Side-chain edits at the interface of a minibinder and a LysR-family regulator

The starting design is a helical minibinder of 84 residues that rests its first two helices against the target, a LysR-family transcriptional regulator from Pseudomonadota. Every structure described here is modelled, and every verdict on binding comes from a computed assessment of the interface, with nothing measured.

Target sequence, possibly a single domain of the protein: MAAARRAGAGLGGTLRLRFVDSTVNALLPLILRAFQERHPGVDFQLEEGTTAEQVLALRHDRTDVGLVVLPVADAGDVRVEPLLRDRMVAALPDGHLLARRRHIALADLADDPWVMFAAHHGPGMHALLVTACAQAGFAPRVVQQPRQMQTTAGLVAGGIGVALMPRLFVPMQPKGITFCELKGAGSPLAYELAIAYRTPSPLVDALRETARSAVRELGLVAAT

Starting binder sequence: SIELVDLNFKEYVVFQKELLKKNKKLTKIVMKELKEFAKEYMEEVVEEFEEEEEDEEEVEEFLEMVKELFKDKEKEIKKIAKKN

Computed backbone of the complex, before any changes:
Amino acid sequence: MAAARRAGAGLGGTLRLRFVDSTVNALLPLILRAFQERHPGVDFQLEEGTTAEQVLALRHDRTDVGLVVLPVADAGDVRVEPLLRDRMVAALPDGHLLARRRHIALADLADDPWVMFAAHHGPGMHALLVTACAQAGFAPRVVQQPRQMQTTAGLVAGGIGVALMPRLFVPMQPKGITFCELKGAGSPLAYELAIAYRTPSPLVDALRETARSAVRELGLVAAT
Amino acid sequence: SIELVDLNFKEYVVFQKELLKKNKKLTKIVMKELKEFAKEYMEEVVEEFEEEEEDEEEVEEFLEMVKELFKDKEKEIKKIAKKN
Repeated sequence: MAAARRAGAGLGGTLRLRFVDSTVNALLPLILRAFQERHPGVDFQLEEGTTAEQVLALRHDRTDVGLVVLPVADAGDVRVEPLLRDRMVAALPDGHLLARRRHIALADLADDPWVMFAAHHGPGMHALLVTACAQAGFAPRVVQQPRQMQTTAGLVAGGIGVALMPRLFVPMQPKGITFCELKGAGSPLAYELAIAYRTPSPLVDALRETARSAVRELGLVAAT
Repeated sequence: SIELVDLNFKEYVVFQKELLKKNKKLTKIVMKELKEFAKEYMEEVVEEFEEEEEDEEEVEEFLEMVKELFKDKEKEIKKIAKKN
């Protein structure tokens, strides 16, 4: 312990970290603060990227570690370690008839206009969402396809339509949006975040430990 | 890059393959969704490649590689749909 802590405090250099957009509101800030408190001599190089972009960056030694959304297809020699399990929630304009409900069935939104991020910004997550709608008996009428999750929240708050969003992203949203839990068949609509890395190192190990502590501190459900 | 396109197609079909293993009656819906994904994605990828690549022959070659990757995923889905 003492030798490892002194080595961590004495470790200079740079940790190259990539992450998906859904982590930026709560999980990523806590990881960064906690890591820098423990390892003040380490600088970050930070870059947002999709799961596939991060896998390629790891394969080509352009990053050290990533926070990705599962699934990871064809990881090769990239190690993928589940970190947390989260769920999608419905995002509704405040004036929506169902916005007063704590729980709604996905099918209750079948006739609404939908805001759904473009498929190439998260193909696996997009497939999860459209498959869930199909199983609930409908194809969503997509009226806007934003490229960023914060834009999705803004369009819903502006009354353009409804959406599904990660529960992890819910904190710190604009006024005019309400979040409802999903109920019924196929509920919860779950997804996982994972830590991805190719080459173990003391800095990568420290980040992995910090990330797991942050999941516990936020009261999120750990995936193992 | 063509590597990224391959990974994105692979990522997209993960859930659809598992769905069809459990319920082959959904094959028609799954094939429709895959074709719609491919259409949208190919249009955007080619547009982005054209903005960075002026050689018309290179753009055509890239498009053909993307189409072949889609055909590979289409064949995988059809194969799962035909198994008992």

On the binder's first helix, Leu4 and Leu7 lie against target Leu56, flanked by salt bridges from Glu3 to target Arg59 and from Lys10 to target Asp74. The helix continues past target Pro71 and along the target helix that runs from Pro123 to Gln135. The binder's second helix brings Phe37, Tyr41 and Glu44 to the surface around target Ala119 and His120. Each design below is made from, and compared with, the best one so far, called the parent. Target residues are marked as such, and all others belong to the binder.

The first design, Phe37His, replaces a ring that lies on target Ala119 and Pro123. It scores far below the parent, and the binder can no longer be placed reliably on the target. A smaller, more polar ring probably suits this nonpolar patch poorly.

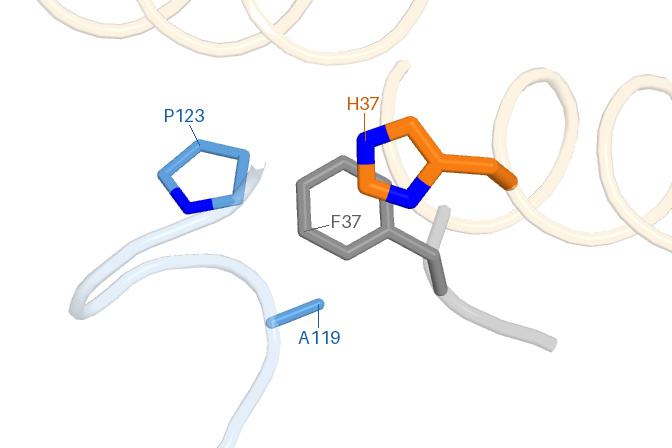
Phe37His beside target Ala119 and Pro123, with the old side chain in gray, the new one in orange and target residues in blue. Only one of the repeated predictions is pictured each time, with dashes for its possible hydrogen bonds; the text goes by what most predictions agree on, which may be fewer bonds.

Phe15His/Leu19Val alters the first helix, where Phe15 touches target Pro71, Gly124 and Leu128, and Leu19 meets target Thr131 and Gln135. Predicted affinity falls sharply. His15 exchanges target Leu128 for Ala127, and Val19 reaches only target Thr131. Partly burying a polar histidine without a hydrogen-bond partner may be costly, but the effects of the two edits cannot be separated.

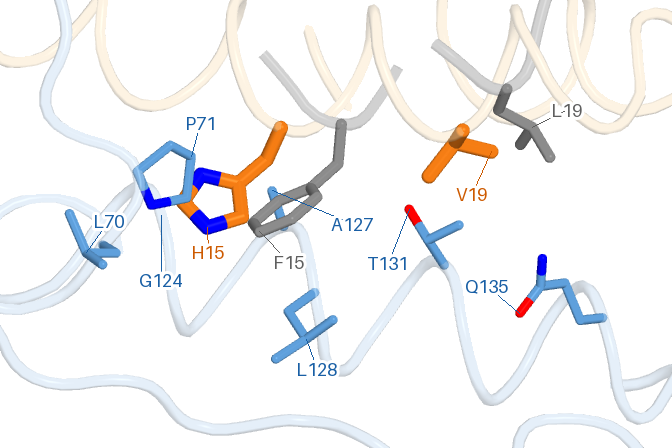
Phe15His/Leu19Val with target Pro71, Gly124, Ala127, Leu128, Thr131 and Gln135.

Glu11Arg/Glu33Trp/Tyr41Phe/Glu44Asp spans both contacting helices. Glu11 lies on target Pro123 and hydrogen-bonds to the backbone of target Gly124, while Glu33 grazes target Val130. Tyr41 and Glu44 touch target His120, and Glu44 also pairs with target Arg147. The design comes out far behind in the prediction. No dependable bound arrangement emerges, so contacts cannot show which edit is responsible.

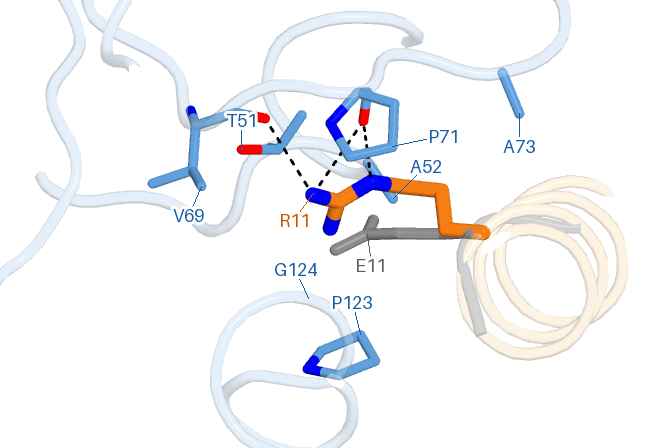
Glu11Arg near target Pro71, Ala73, Pro123 and Gly124.

Glu11Asp/Phe15Thr/Glu44His changes the glutamate and phenylalanine beside target Gly124, together with the partner of target Arg147. This design scores about level with the parent, which is retained. Asp11 hydrogen-bonds to the target backbone at Ala73, Thr15 does so at target Gly124, and His44 bonds to target His120. These polar contacts may offset the loss of the phenyl ring and the salt bridge.

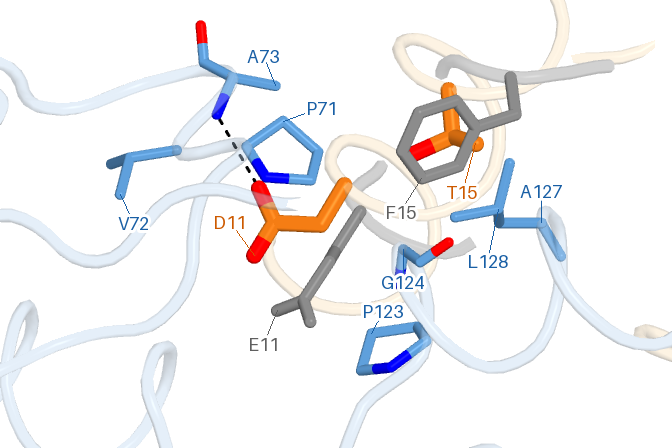
Glu11Asp/Phe15Thr with target Ala73, Gly124, Ala127 and Leu128.

In Asn8Met/Glu11Asp/Val30Leu, the outgoing Asn8 touches target Pro123, Glu11 bonds to target Gly124, and Val30 has no lasting contact. The design is expected to be a stronger binder and becomes the parent. Met8 spans target His120 and Pro123, Asp11 again finds the backbone of target Ala73, and Leu30 brushes target Thr131 and Ala134. Lys10 also settles against target Asp74. A flexible, nonpolar methionine plausibly fits the two target rings better than asparagine does, although no edit is isolated.

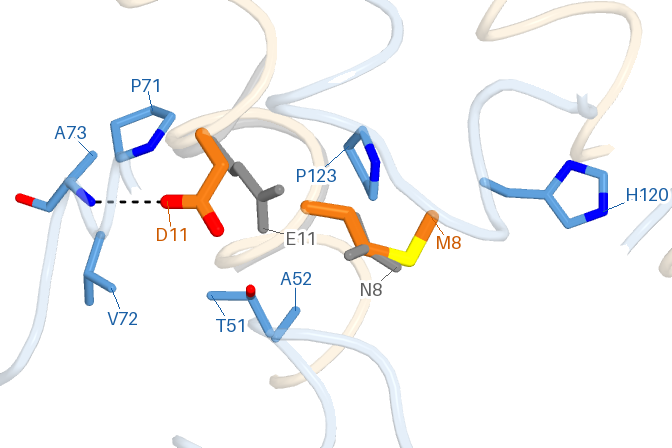
Asn8Met/Glu11Asp with target Ala73, His120 and Pro123.

Glu36Lys reverses a charge on the second helix, at a position with no persistent target contact. Predicted affinity rises, and the edit is carried forward. Lys36 stays clear of the target too, so contacts do not explain the gain. A longer-range electrostatic effect in this glutamate-rich binder is one possibility.

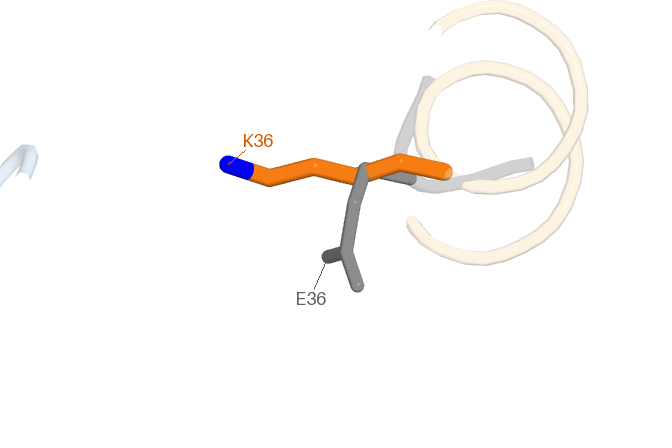
Glu36Lys, with no target residue near enough to be drawn.

Val14Tyr/Gln16Phe puts aromatic rings where Val14 rests on target Pro71 and Gln16 just reaches target Thr131. The design comes out ahead in the prediction and takes over as parent. Tyr14 keeps target Pro71, while Phe16 spreads across target Ala127, Val130 and Thr131. Nearby, Tyr12 gains both packing and a hydrogen bond with target His126. Fuller coverage of this largely nonpolar helix face is a likely reason, though the credit belongs to the pair.

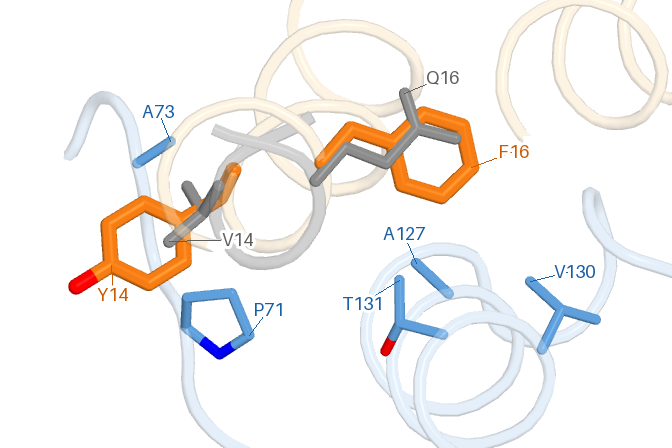
Val14Tyr/Gln16Phe with target Pro71, Ala73, Ala127, Val130 and Thr131.

Next comes Leu7Asp/Leu26Met/Glu33Ala/Phe37Tyr. In the parent, Leu7 touches target Val55, Leu56 and Asp74, and Leu26 meets target Ala134 and Gln135. Glu33 lies on target Val130, and Phe37 covers target Ala119, His120 and Pro123. The result is expected to be a much weaker binder, and its position on the target is uncertain. Asp7 is a reasonable suspect, since it would put a negative charge beside nonpolar residues and another aspartate, but the other edits may contribute.

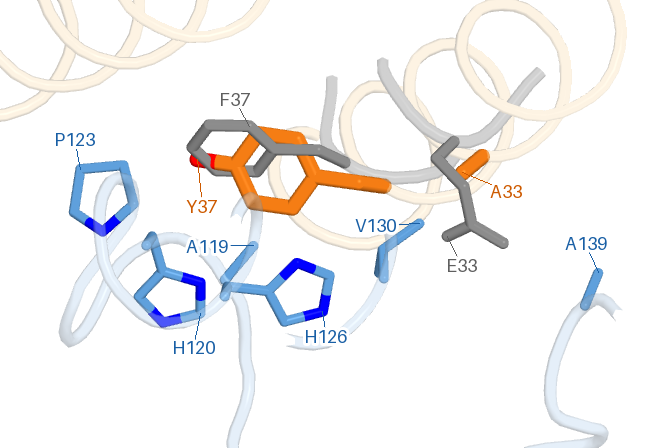
Glu33Ala/Phe37Tyr near target Ala119, His120, Pro123 and Val130.

Phe15Thr/Lys83Asn removes a ring that now touches target Pro71, Ala127 and Leu128, and changes a loop lysine with no regular target contact. Predicted affinity is essentially unchanged, so the parent stays. Thr15 sits against target Ala127 and Thr131, and Asn83 does not engage the target. The threonine's contacts may compensate for those of the ring.

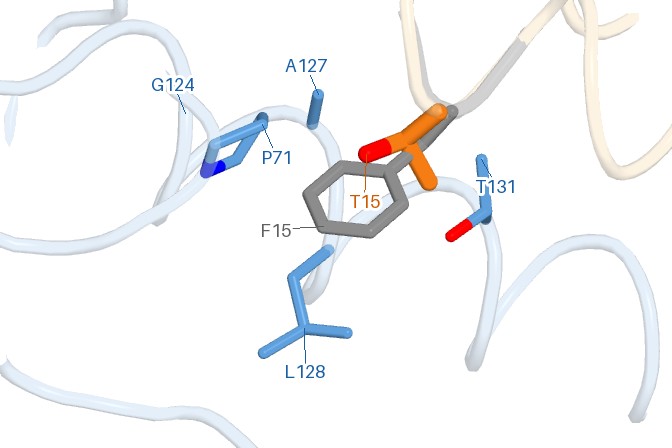
Phe15Thr with target Pro71, Ala127, Leu128 and Thr131.

Phe15Thr alone takes the same ring away from target Pro71, Ala127 and Leu128. It scores on a par with the parent and is not kept. Thr15 again meets target Ala127 and Thr131, and Tyr14 gains target Ala73. Position 15 apparently does not need an aromatic side chain, and comparison with the preceding design suggests that Lys83Asn matters little.

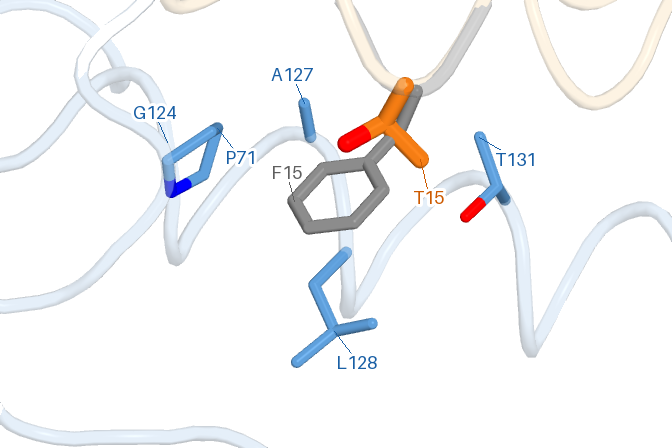
Phe15Thr as a single edit, near target Pro71, Gly124, Ala127, Leu128 and Thr131.

Phe15Thr/Leu19Ala/Val59Ile/Phe70Tyr repeats that edit, shortens the leucine lying on target Thr131 and Gln135, and alters two third-helix residues outside the interface. The design scores above the parent and replaces it. Thr15 and Tyr14 sit as in the preceding design, Ala19 only skims the leucine's former partners, and Phe16 loses target Thr131. Because Phe15Thr alone is neutral, the gain seems to need at least one of the other edits. The contacts offer no clear explanation, and packing within the binder may be involved.

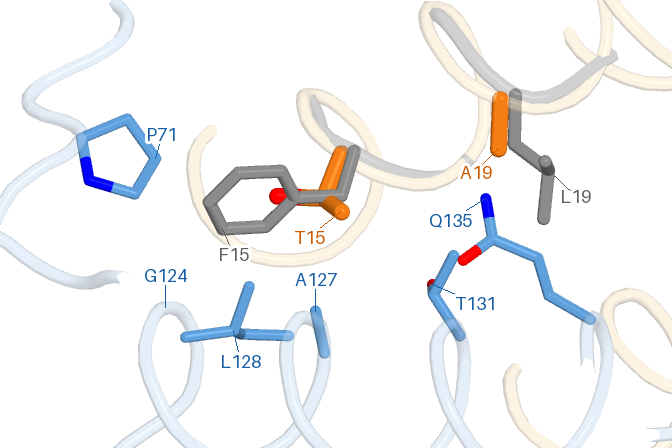
Phe15Thr/Leu19Ala with target Ala127, Leu128, Thr131 and Gln135.

Ser1Ile/Leu7Met/Tyr12Ile/Ala19Thr edits Ser1, which grazes target Leu56, and Leu7, which lies on target Val55, Leu56 and Asp74. It also replaces the lightly touching Ala19, as well as Tyr12, which contacts target Ala119, Pro123 and Ala127 and hydrogen-bonds to target His126. Predicted affinity falls steeply. Ile12 keeps only target Pro123 and Ala127, Met7 trades target Asp74 for Ala52, and Ile1 disengages, while Thr19 packs more fully on target Thr131 and Gln135. Losing the tyrosine's reach and hydroxyl is a plausible cause, although that edit is not tested alone.

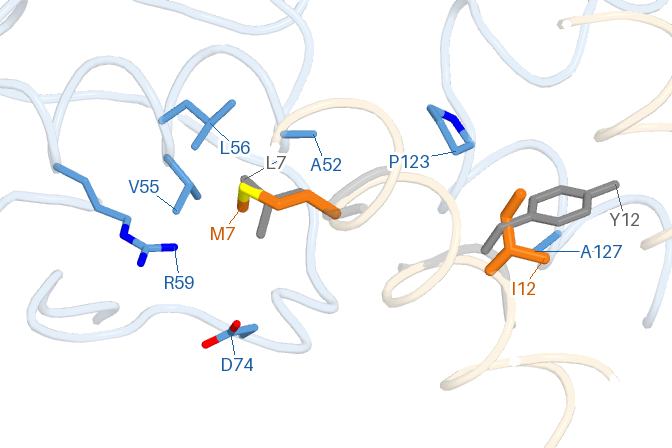
Leu7Met/Tyr12Ile with target Ala52, Val55, Leu56, Asp74, Pro123 and Ala127.

In Met31Leu/Glu44His, Met31 has no stable target contact, whereas Glu44 by now hydrogen-bonds to target His120 and His121. The prediction shows no real difference, and the parent is retained. Leu31 remains off the interface, and His44 rests on target His120 without those bonds. They may be worth little, as is common where water competes for polar groups.

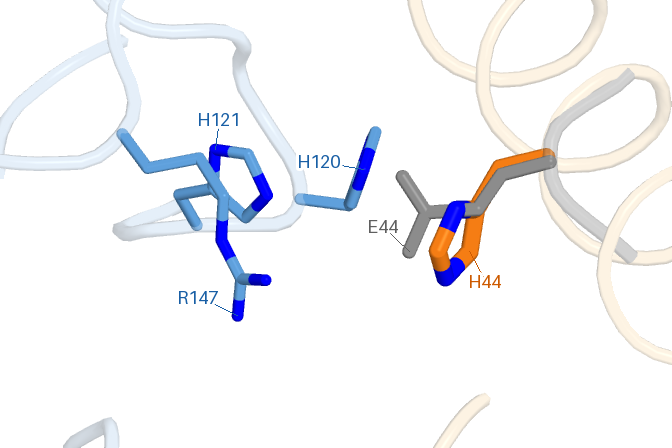
Glu44His with target His120, His121 and Arg147.

Ser1Asn/Leu26Ile/Ile29Val/Phe37Gln changes the serine near target Leu56, two aliphatic residues on target Ala134, and the ring on target Ala119 and His120. This design comes out behind in the prediction. The first three positions keep their partners, while Gln37 hydrogen-bonds to the backbone of target Ala119 and touches target His126. Elsewhere, Glu40 loses its bond to target Gln145, Glu44 its bond to target His121, and Thr15 its contact with target Thr131. The result fits a preference for a nonpolar ring at position 37, without proving it.

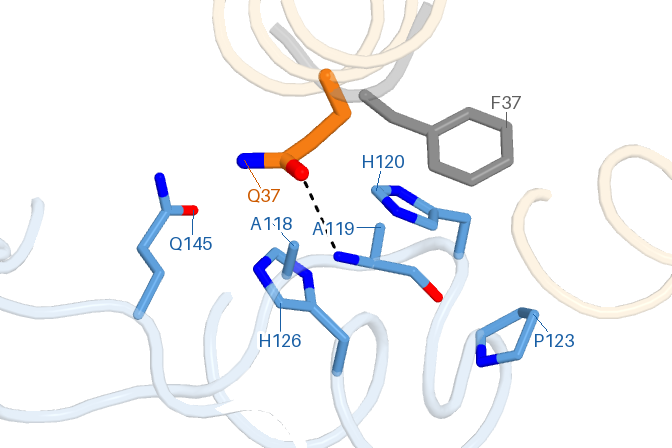
Phe37Gln with target Ala119, His120, His126 and Gln145.

Glu33Ser shortens a side chain that lies against target Val130. Predicted affinity holds roughly steady, and the edit is not adopted. Ser33 scarcely reaches the valine, which suggests that this contact contributes little.

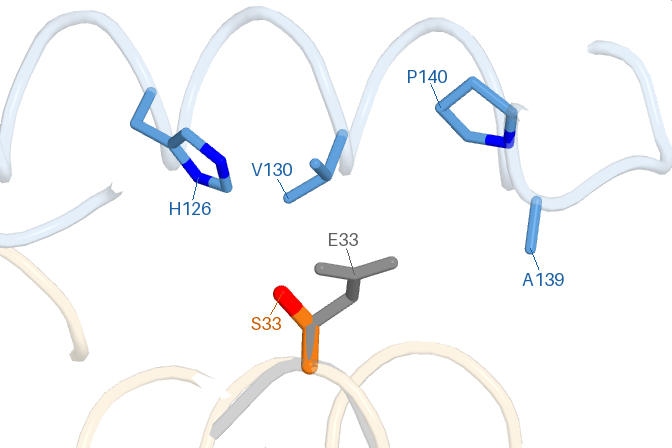
Glu33Ser near target His126 and Val130.

Glu3Met/Glu33Asp edits the same neighbour of target Val130 along with Glu3, which lies on target Leu56, pairs with target Arg59 and hydrogen-bonds to target His60. The design scores below the parent. Met3 retains only target Leu56. Asp33 bonds to target His126, while Tyr12 loses that histidine and Phe16 loses target Val130. Either the missing polar contacts at position 3 or the rearrangement around Asp33 could account for the decline.

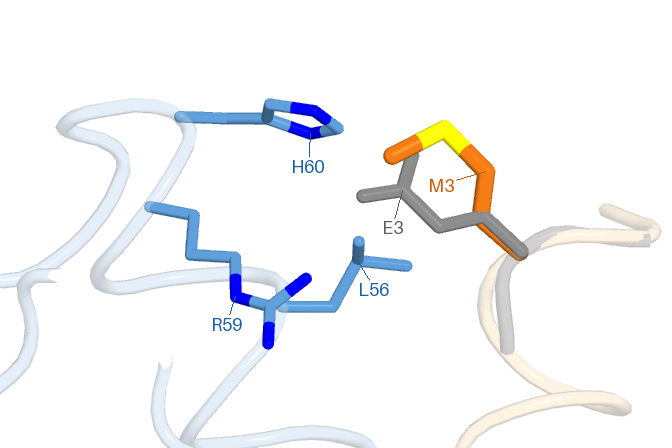
Glu3Met with target Leu56, Arg59 and His60.

The best design overall is therefore the parent established by Phe15Thr/Leu19Ala/Val59Ile/Phe70Tyr, which also inherits Asn8Met/Glu11Asp/Val30Leu, Glu36Lys and Val14Tyr/Gln16Phe. It scores far above the starting design, and its interface is predicted with confidence.

Final binder sequence: SIELVDLMFKDYVYTFKEALKKNKKLTKILMKELKKFAKEYMEEVVEEFEEEEEDEEEIEEFLEMVKELYKDKEKEIKKIAKKN

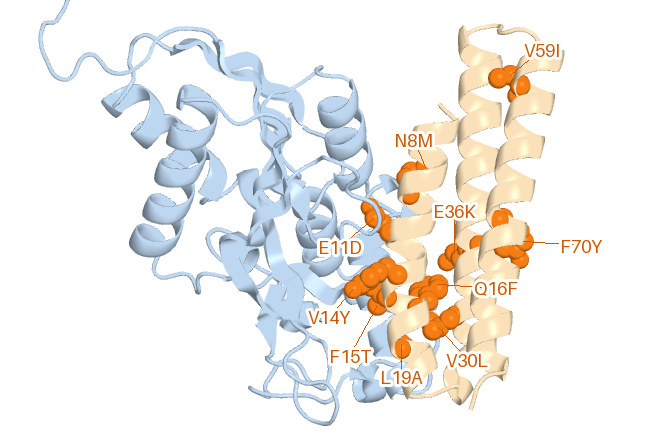
The final complex, with the target in pale blue, the binder in pale orange and side chains that differ from the start as orange spheres.

Against this target, the predictions favor nonpolar coverage of the surface from target Ala119 to Ala134, supported by well-placed polar groups. The clearest case is Phe37, on target Ala119 and His120: histidine alone is very costly there, and the designs containing tyrosine or glutamine also fall behind. Evidence from combined edits supports a flexible nonpolar Met8 on target Pro123, a Tyr12 able to bond to target His126, and aromatic residues at 14 and 16, on target Pro71 and Val130 respectively. Aliphatic Leu26 and Ile29 cover target Ala134. Toward the binder's amino terminus, the favored arrangement keeps Leu4 and Leu7 on target Leu56, Glu3 paired with target Arg59, Lys10 paired with target Asp74, and Asp11 on the backbone of target Ala73.

Position 15 tolerates threonine, 33 serine and 44 histidine, and lysine is preferred to glutamate at 36 despite making no steady contact. Above all, the predictions argue against a more polar residue at 37. With less certainty, because these edits come in groups, they also disfavor an acid at 7, arginine at 11, histidine at 15, and the removal of either the Tyr12 ring or the Glu3 charge.